# Shaping a nanobody against a Rhodococcus polyketide cyclase

The target was a polyketide cyclase from Rhodococcus. Its binding site lay mostly across β-strands, with adjoining loops at the rim, and presented a mixture of charged, polar and nonpolar side chains.

Target sequence: MLESMKLSNDIEIVAPADAVWDVIGRRFDKIGDWATAVPSSVALPGSTTADEAPVAGRVCQTGIRMVPNVTEAIVAYDDSTRSLTYEATQKPRFLSVARNHWTVTPVDERRSMVSYDAEVTTRGVLGLLAGWWMLITLRRAGRQVLADLTHYVEHGVPSPRKQAQLERAARRGRHPTIHR

Starting nanobody sequence: QVQLQESGGGLVQPGGSLRLSCAASGFTFSDARMTWVRQAPEKGLEWVSTINAQTGKVYYKDSVKGRFTVSRDNAKNTLYLQMNSLKPEDAAQYYCAKIFSRSDPKFPRGGGFAYRGQGTQVTVSS

Co-folded model of the target and the binder:
């Protein structure tokens, strides 16, 4: 039995659409520079990119023991509409699809609307329960990511909490090595 | 295939009203995030309004709040823009646009952009 669970949100950010898109889309692999939920990130290695995307995807550290990293591949990307879709390529067996979609729409020269859609498709009864818990977790993480994004774009620097996280990582000398 | 067709434009006097329609096919209309944009001659596309069908929220450009109203009819797969108290600065070619949705397998290839129709012209005499 496959069940689809959906999350949708829109927020306004006081920044030009290209500045927001630069962070979300063009620097897709740099989410670890600004999102507290992602302690570190690197570009997914590979020569093939979807739709002239700047990278094929990203590998994100999560800080979650059961899912220490998540690999996400870009499956659709469009600079002209400031839109992208990416999917988890490494996921638990109870998930058949985990897909995210972002769009950045200019409200005017100084403000933008960021639209976020997530879709999680689950398998079986256990997958349904884990999918519900994952949806709750995604809502929390999504609010945090949107807040961190807003701070980063509007102030030009990561949030204070993210700065502290980065400083702790720098004292340890490097990010954990991610095997390809 | 996604198809969008705008209609309802015309010539009105300042302060007048128009109702634009956008007939849609080729996707699940009731789930879609739809956007109205407009373009004056030799200018870029300007965002007017977005409706998120899943949350029920409608967002408007500040200069049109209180004058424009977006609605939809899922039975007819039609999006509407009711424009009241029209001003000369509202004159433009108006387009409805579909933003990528969960049901879309992929963006259009290459020079493809957000799905939009041919547009309908709104002219405000002054």
């Amino acid at each position: 039995m496959l069940e689809s669970m959906k999350l949708s949100n829109d927020i306004e950010i006081v920044a030009p659409a290209d500045a927001v898109w630069d962070v979300i889309g063009r620097r897709f692999d740099k989410i670890g520079d600004w999102a507290t939920a992602v302690p570190s990130s690197v570009a997914l290695p590979g020569s093939t990119t979807a739709d002239e995307a700047p990278v094929a995807g990203r590998v994100c550290q999560t800080g979650i023991r059961m899912v220490p990293n998540v690999t996400e591949a870009i499956v659709a990307y469009d600079d002209s509409t400031r839109s992208l879709t990416y999917e988890a390529t490494q996921k638990p067996r109870f998930l058949s699809v985990a897909r995210n979609h972002w769009t950045v729409t200019p409200v005017d020269e100084r403000r933008s609307m960021v639209s976020y859609d997530a879709e999680v498709t689950t398998r079986g009864v256990l997958g349904l329960l884990a999918g519900w818990w994952m949806l709750i977790t995604l809502r929390r993480a999504g609010r945090q990511v949107l807040a961190d994004l807003t701070h980063y774009v509007e102030h030009g620097v990561p949030s204070p909490r993210k700065q502290a996280q980065l400083e702790r990582a720098a004292r340890r000398g490097r990010h954990p090595t991610i095997h390809r | 295939q996604v198809q969008l067709q705008e209609s309802g434009g015309g010539l009105v006097q300042p302060g007048g009203s128009l109702r634009l329609s956008c007939a849609a096919s080729g996707f699940t209309f009731s789930d879609a995030r739809m956007t109205w944009v407009r373009q004056a001659p030799e200018k870029g596309l300007e965002w007017v309004s977005t409706i998120n069908a899943q949350t029920g929220k409608v967002y408007y450009k500040d200069s049109v709040k209180g004058r424009f109203t977006v609605s939809r009819d899922n039975a007819k797969n039609t999006l509407y823009l009711q424009m009241n108290s029209l001003k000369p600065e509202d004159a433009a070619q108006y387009y409805c646009a579909k933003i990528f949705s969960r049901s879309d397998p992929k963006f259009p290839r290459g020079g493809g952009f957000a799905y939009r129709g041919q547009g309908t012209q709104v002219t405000v005499s002054s």

Numbering is sequential along each chain and follows no antibody scheme. Target residues are marked as such, and all others belong to the nanobody, either to its framework or to its binding loops, CDR1 to CDR3. Each trial altered the running best and was compared with it. All structures and changes in binding were computed, and none was measured.

## The strand face around target D10 and D117

In trial 1, once N52→E was introduced into CDR2, the predicted interaction weakened. N52 had formed hydrogen bonds with target S8 and D10. The variant could not be placed reliably on the target, so its contacts were unknown, but replacing a hydrogen-bond donor with a negative charge beside an aspartate probably caused repulsion.

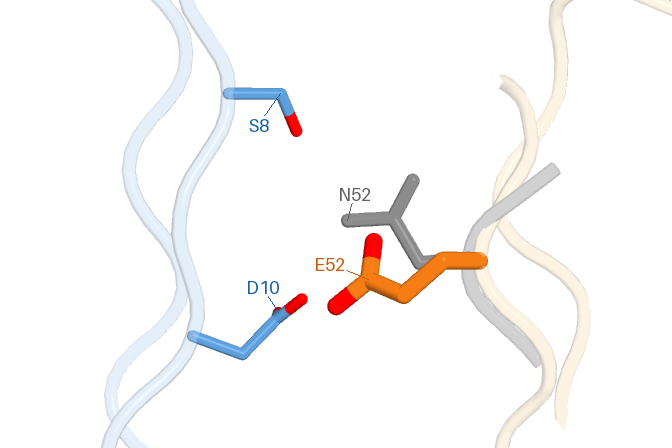
N52→E is overlaid on the earlier design's pose near target S8 and D10, with the old side chain gray, the new one orange and target residues blue. These views use one predicted model apiece and draw its polar contacts as dashes; the text counts only contacts that most of the models share.

In trial 2, the thing to know about R33→N, Y59→A and R102→Q was that together they weakened predicted binding. R33 in CDR1 had formed salt bridges with target D10 and D117, Y59 in CDR2 had rested against target D10 and M113, and R102 in CDR3 had lain against target K6 and E119. No trustworthy pose emerged. Lost charge pairing and aromatic packing were plausible causes, although the substitutions could not be judged separately.

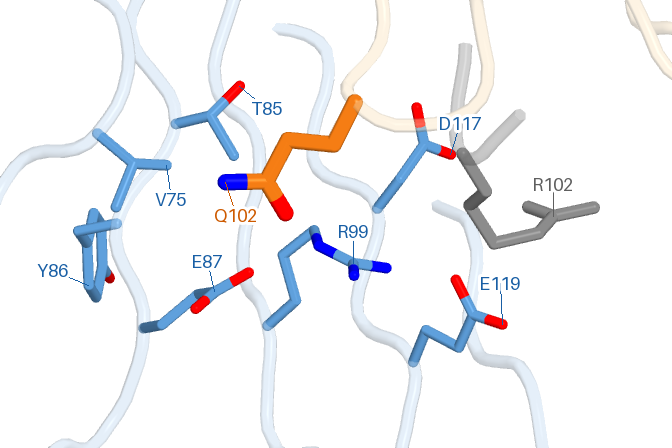
R102→Q is overlaid on the earlier design's pose near target T85, R99, D117 and E119.

In trial 3, R102→P was favorable for predicted binding and gave a new running best. Arginine had held its positive charge close to that of target K6. Proline instead nestled against target R99, N100, H101, D117, A118 and E119, and its backbone formed a hydrogen bond with target R99. Relief of repulsion, a closer fit and a stiffer loop may all have contributed.

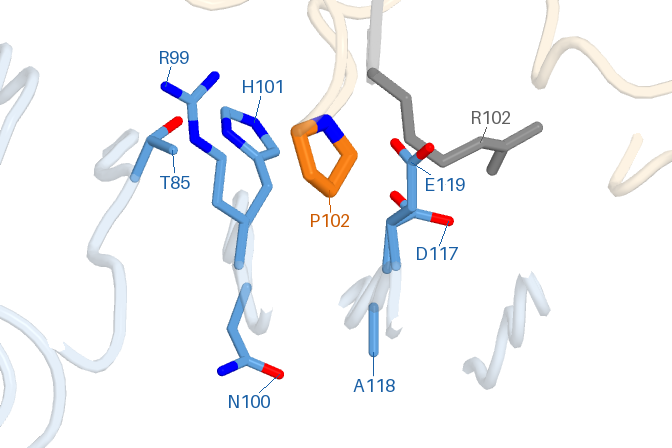
R102→P is shown among target R99, N100, H101, D117, A118 and E119.

In trial 4, once T50→E, Q54→G and P102→K were introduced, the modelled interaction weakened greatly. In CDR2, T50 had contacted target M113, while Q54 had hydrogen-bonded to the backbone of target K6 and S8. The new pose was uncertain, and each change was suspect: glutamate brought charge to a nonpolar contact, glycine removed the bonding side chain, and lysine returned a positive charge to position 102.

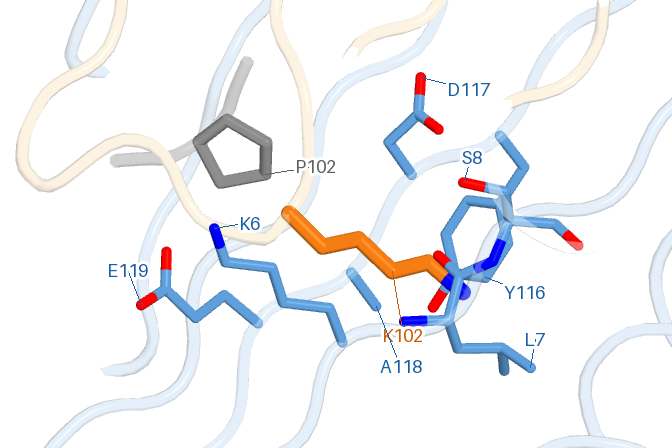
P102→K is overlaid on the earlier design's pose near target K6, D117 and E119.

In trial 5, the main point about R33→Q was that it sharply weakened the predicted interaction. Arginine had paired with target D10 and D117 and hydrogen-bonded to target S115. The variant had no dependable pose, but a shorter, neutral glutamine cannot form those salt bridges, which suggested that this acidic patch needed a long, positive partner.

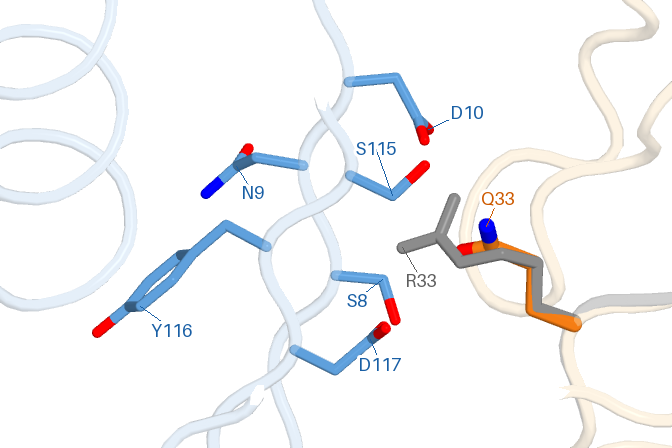
R33→Q is overlaid on the earlier design's pose near target D10, S115 and D117.

## CDR3 between target H101 and the T81 loop

In trial 6, F100→Q with S101→G was favorable for predicted binding, and both entered the running best. F100 had only grazed target H101, whereas Q100 lay against it and made a backbone hydrogen bond to it. S101 had lacked a stable contact, while G101 lightly brushed target T85 and H101. P102 lost its hydrogen bond to target R99. This trial alone could not show which substitution mattered.

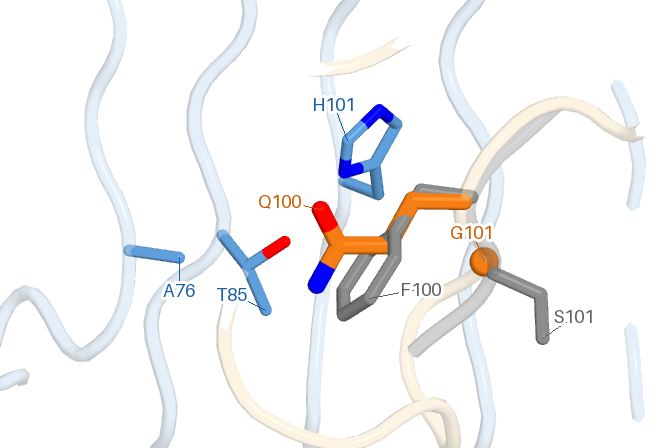
F100→Q and S101→G are shown with target A76, T85 and H101.

In trial 7, once Q100→F was introduced, the predicted interaction persisted essentially unaltered, and the running best kept Q100. The backbone hydrogen bond to target H101 survived, F107 gained contact with target L84, and P102 lost contact with target N100. Because glutamine was dispensable here, the preceding gain probably came from G101, which may have let the loop bend more freely.

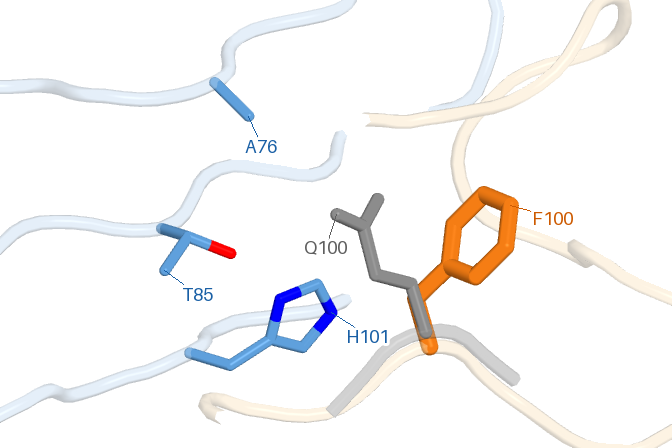
Q100→F is shown with target A76, T85 and H101.

In trial 8, the thing to know about G112→P was that it greatly strengthened the predicted interaction, so it was carried forward. Glycine's backbone hydrogen bond to target T81 gave way to proline packing against target P106. I99 and F107 gained contacts with target T103 and L84, respectively, while W47, T50 and P102 lost some packing. Proline restricts the backbone and may have held CDR3 in a shape suited to the site.

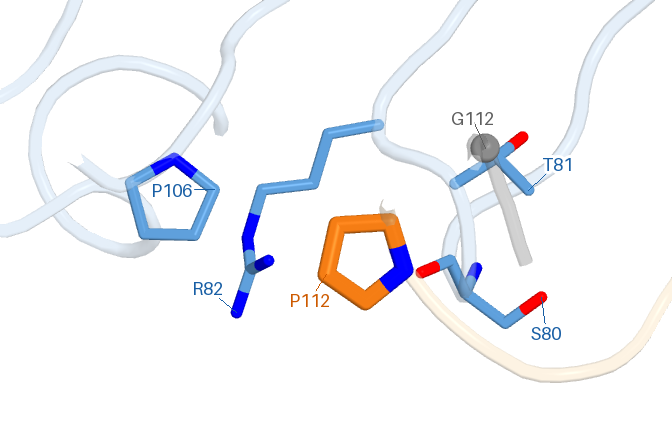
G112→P is shown near target S80, T81 and P106, with the old binder overlaid on the new pose.

In trial 9, Q100→F, now in the presence of P112, was strongly unfavorable for predicted binding. Phenylalanine kept the backbone hydrogen bond to target H101 and added contact with target T81, so the contacts did not explain the loss. A stiffer loop may have accommodated the ring less easily.

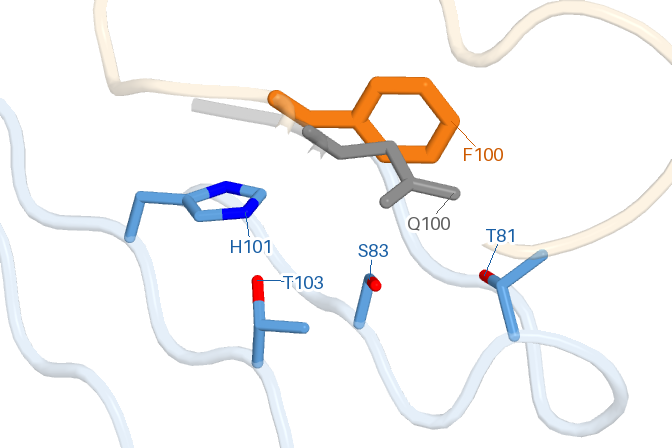
Q100→F is shown with target T81, S83, H101 and T103.

In trial 10, once Q100→F, R109→K and G111→D were introduced together, the predicted interaction strengthened, and all three joined the running best. R109 had only skimmed target D78 and S80, but K109 lay against target D51 and D78 and formed a salt bridge with the former. D111 made slight contact with target T81, much as glycine had, and F100 retained the backbone bond. Framework W47 and CDR2 T50 regained their packing, and Y59 gained a hydrogen bond to target D10. Since Q100→F alone had been harmful, one or both of its companions evidently compensated, perhaps through the new salt bridge.

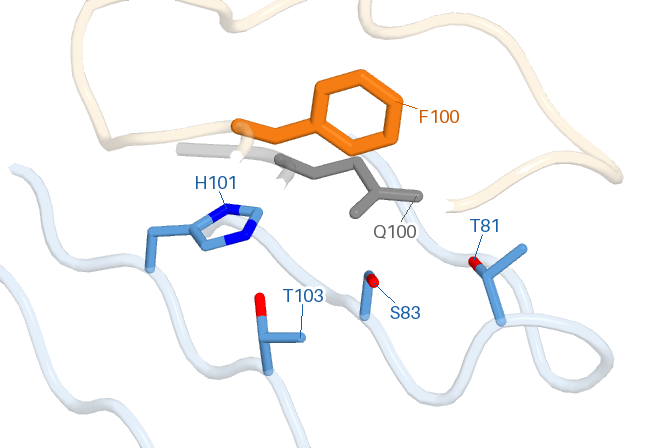
Q100→F is shown beside target T81, S83, H101 and T103.

## The acidic rim and the patch around target A76

In trial 11, the main point about S103→F with G110→D was that the pair greatly weakened predicted binding. Serine's hydrogen bond to target E119 became a simple packing contact, a poor chemical match for a carboxylate. D110 kept glycine's backbone bond to target D78 and added a hydrogen bond to target S80, but placed its negative charge near that of target D78. Either change could have been costly.

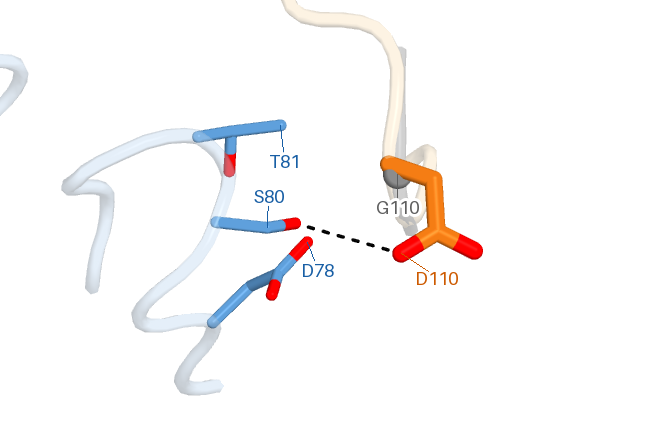
G110→D is shown with target D78, S80 and T81.

In trial 12, Q54→D with F107→Y was strongly unfavorable for modelled binding. The shorter D54 lost the hydrogen bond to the backbone of target K6, although it gained a salt bridge with target R139. F107 had covered target A76, S83, L84 and H101, whereas tyrosine retained only target A76 and H101. Its hydroxyl may have fitted the patch poorly, but neither substitution was tested alone.

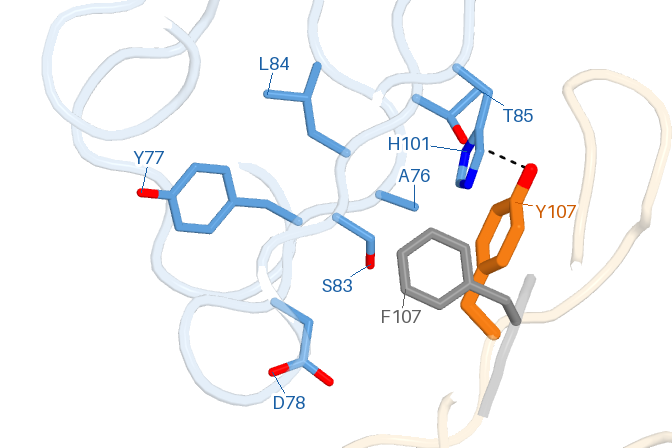
F107→Y is shown with target A76, S83, L84 and H101.

## The central strands and their margins

In trial 13, once G101→Y was introduced, the predicted interaction weakened greatly. Where glycine had made little contact, tyrosine reached target K6 and D117 and hydrogen-bonded to the backbone of target L7 and A118. However, the bonds from R33 to target S115 and from F100 to target H101 disappeared. The large ring apparently made its contacts at its neighbors' expense.

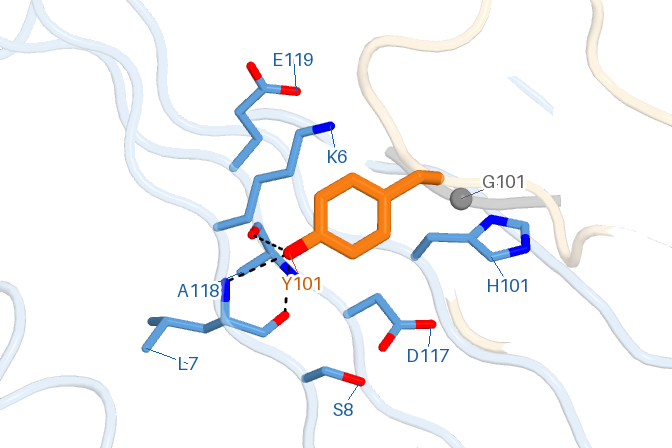
G101→Y is shown with target K6, L7, H101, D117 and A118.

In trial 14, the thing to know about T50→H with G101→L was that they sharply reduced predicted binding. Histidine exchanged threonine's contact with target M113 for a hydrogen bond to target D10, and leucine pressed against target H101 and D117. R33 lost packing against target D10, and Q54 lost its hold on target K6 and L7. Added bulk at either position may have disturbed the surrounding contacts.

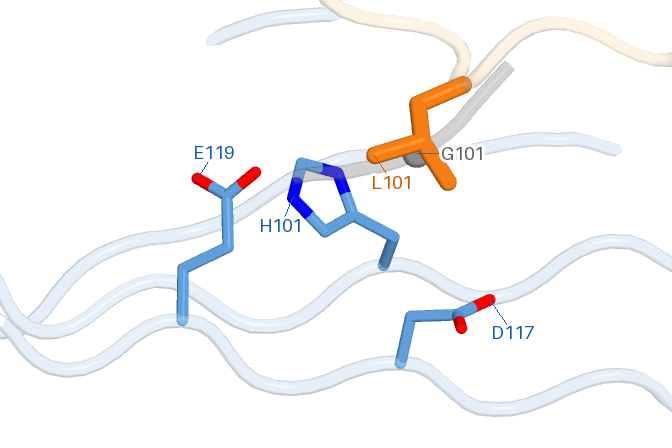
G101→L is shown with target H101, D117 and E119.

In trial 15, the combination of T50→D, D104→E and G110→D was strongly unfavorable for predicted binding. Position 50 still contacted target M113, and position 104 still only brushed target T85. D110 again sat close to target D78, while K109 lost its salt bridge with target D51. Extra negative charge facing an acidic surface was a likely cause.

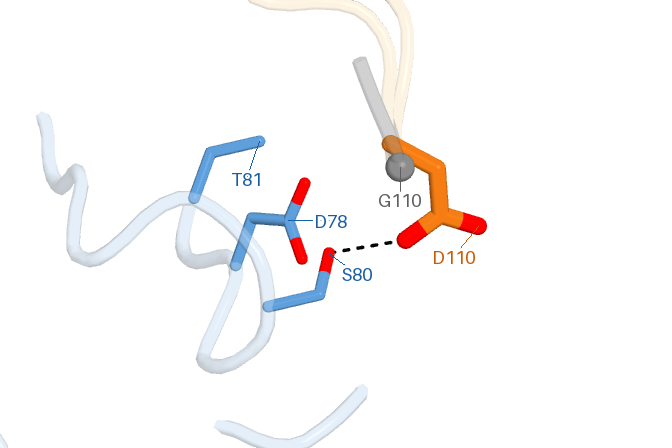
G110→D is shown beside target D78, S80 and T81.

In trial 16, once S30→K was introduced into CDR1, the predicted interaction remained about the same, and the running best kept serine. Neither residue made a lasting contact with the target, which probably explained the tolerance.

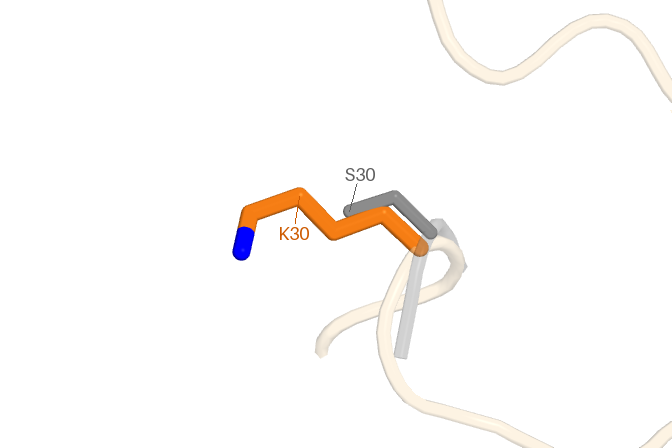
S30→K is shown with no target residue near enough to be drawn.

In trial 17, the main point about G101→S was that it weakened the predicted interaction. Serine lost glycine's light contacts with target T85 and H101. Despite some gains elsewhere, R33 lost its packing against target D10 and its bond to target S115, and the Y59 hydrogen bond moved to the backbone of target D10. Even a small side chain seemed to alter how the loop sat.

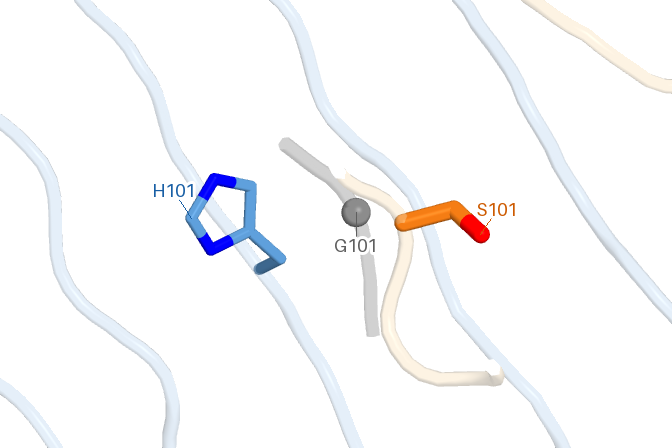
G101→S is shown with target H101.

In trial 18, F107→L with K109→S was strongly unfavorable for predicted binding. Leucine kept contact with target A76 and S83 but exchanged target L84 and H101 for target Y77 and D78. Serine gave up the salt bridge to target D51 and merely skimmed target D78, S80 and T81. Losing the aromatic ring, the charge or both could have accounted for the decline.

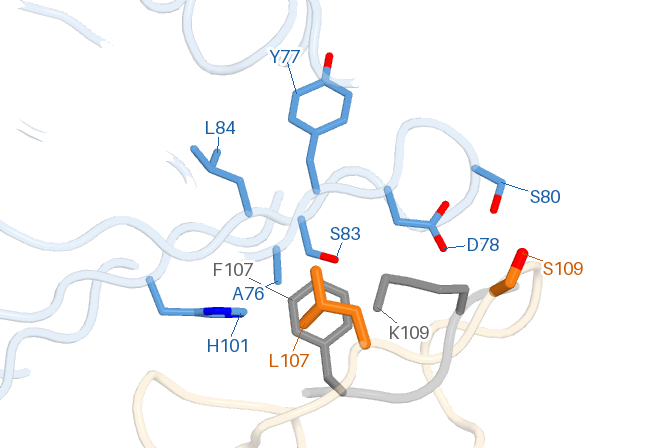
F107→L and K109→S are shown with target A76, Y77, D78, S83, L84 and H101.

## The interface as a whole

The best design overall came from trial 10 and was predicted to bind far better than the start. It carried S101→G, R102→P, R109→K, G111→D and G112→P, all in CDR3, with position 100 back at phenylalanine.

Final nanobody sequence: QVQLQESGGGLVQPGGSLRLSCAASGFTFSDARMTWVRQAPEKGLEWVSTINAQTGKVYYKDSVKGRFTVSRDNAKNTLYLQMNSLKPEDAAQYYCAKIFGPSDPKFPKGDPFAYRGQGTQVTVSS

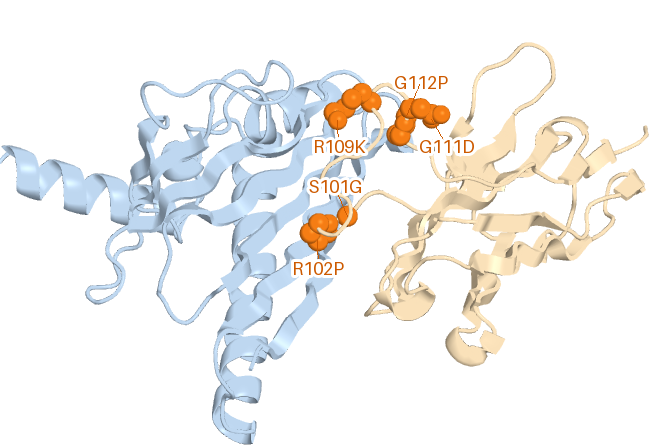
The whole final complex is shown with the target pale blue, the binder pale orange and the side chains that differ from the start as orange spheres.

Against this target, the predictions favored a long positive side chain at position 33 to pair with target D10 and D117, supported by a neutral hydrogen-bonding residue at 52. In CDR3 they favored glycine at 101 and proline at 102 and 112, suggesting that loop shape mattered alongside direct contact. Evidence from combined substitutions also supported keeping T50 and Y59 against target M113, Q54 along the target backbone, S103 beside target E119, F107 over the patch around target A76, and K109 near target D51 and D78.

The predictions disfavored every side chain tried at 101, and they disfavored designs with a positive charge at 102 or added acids near target D10 and D78. The preference at position 100 depended on the rest of CDR3, so a substitution there was best judged afresh whenever the loop changed.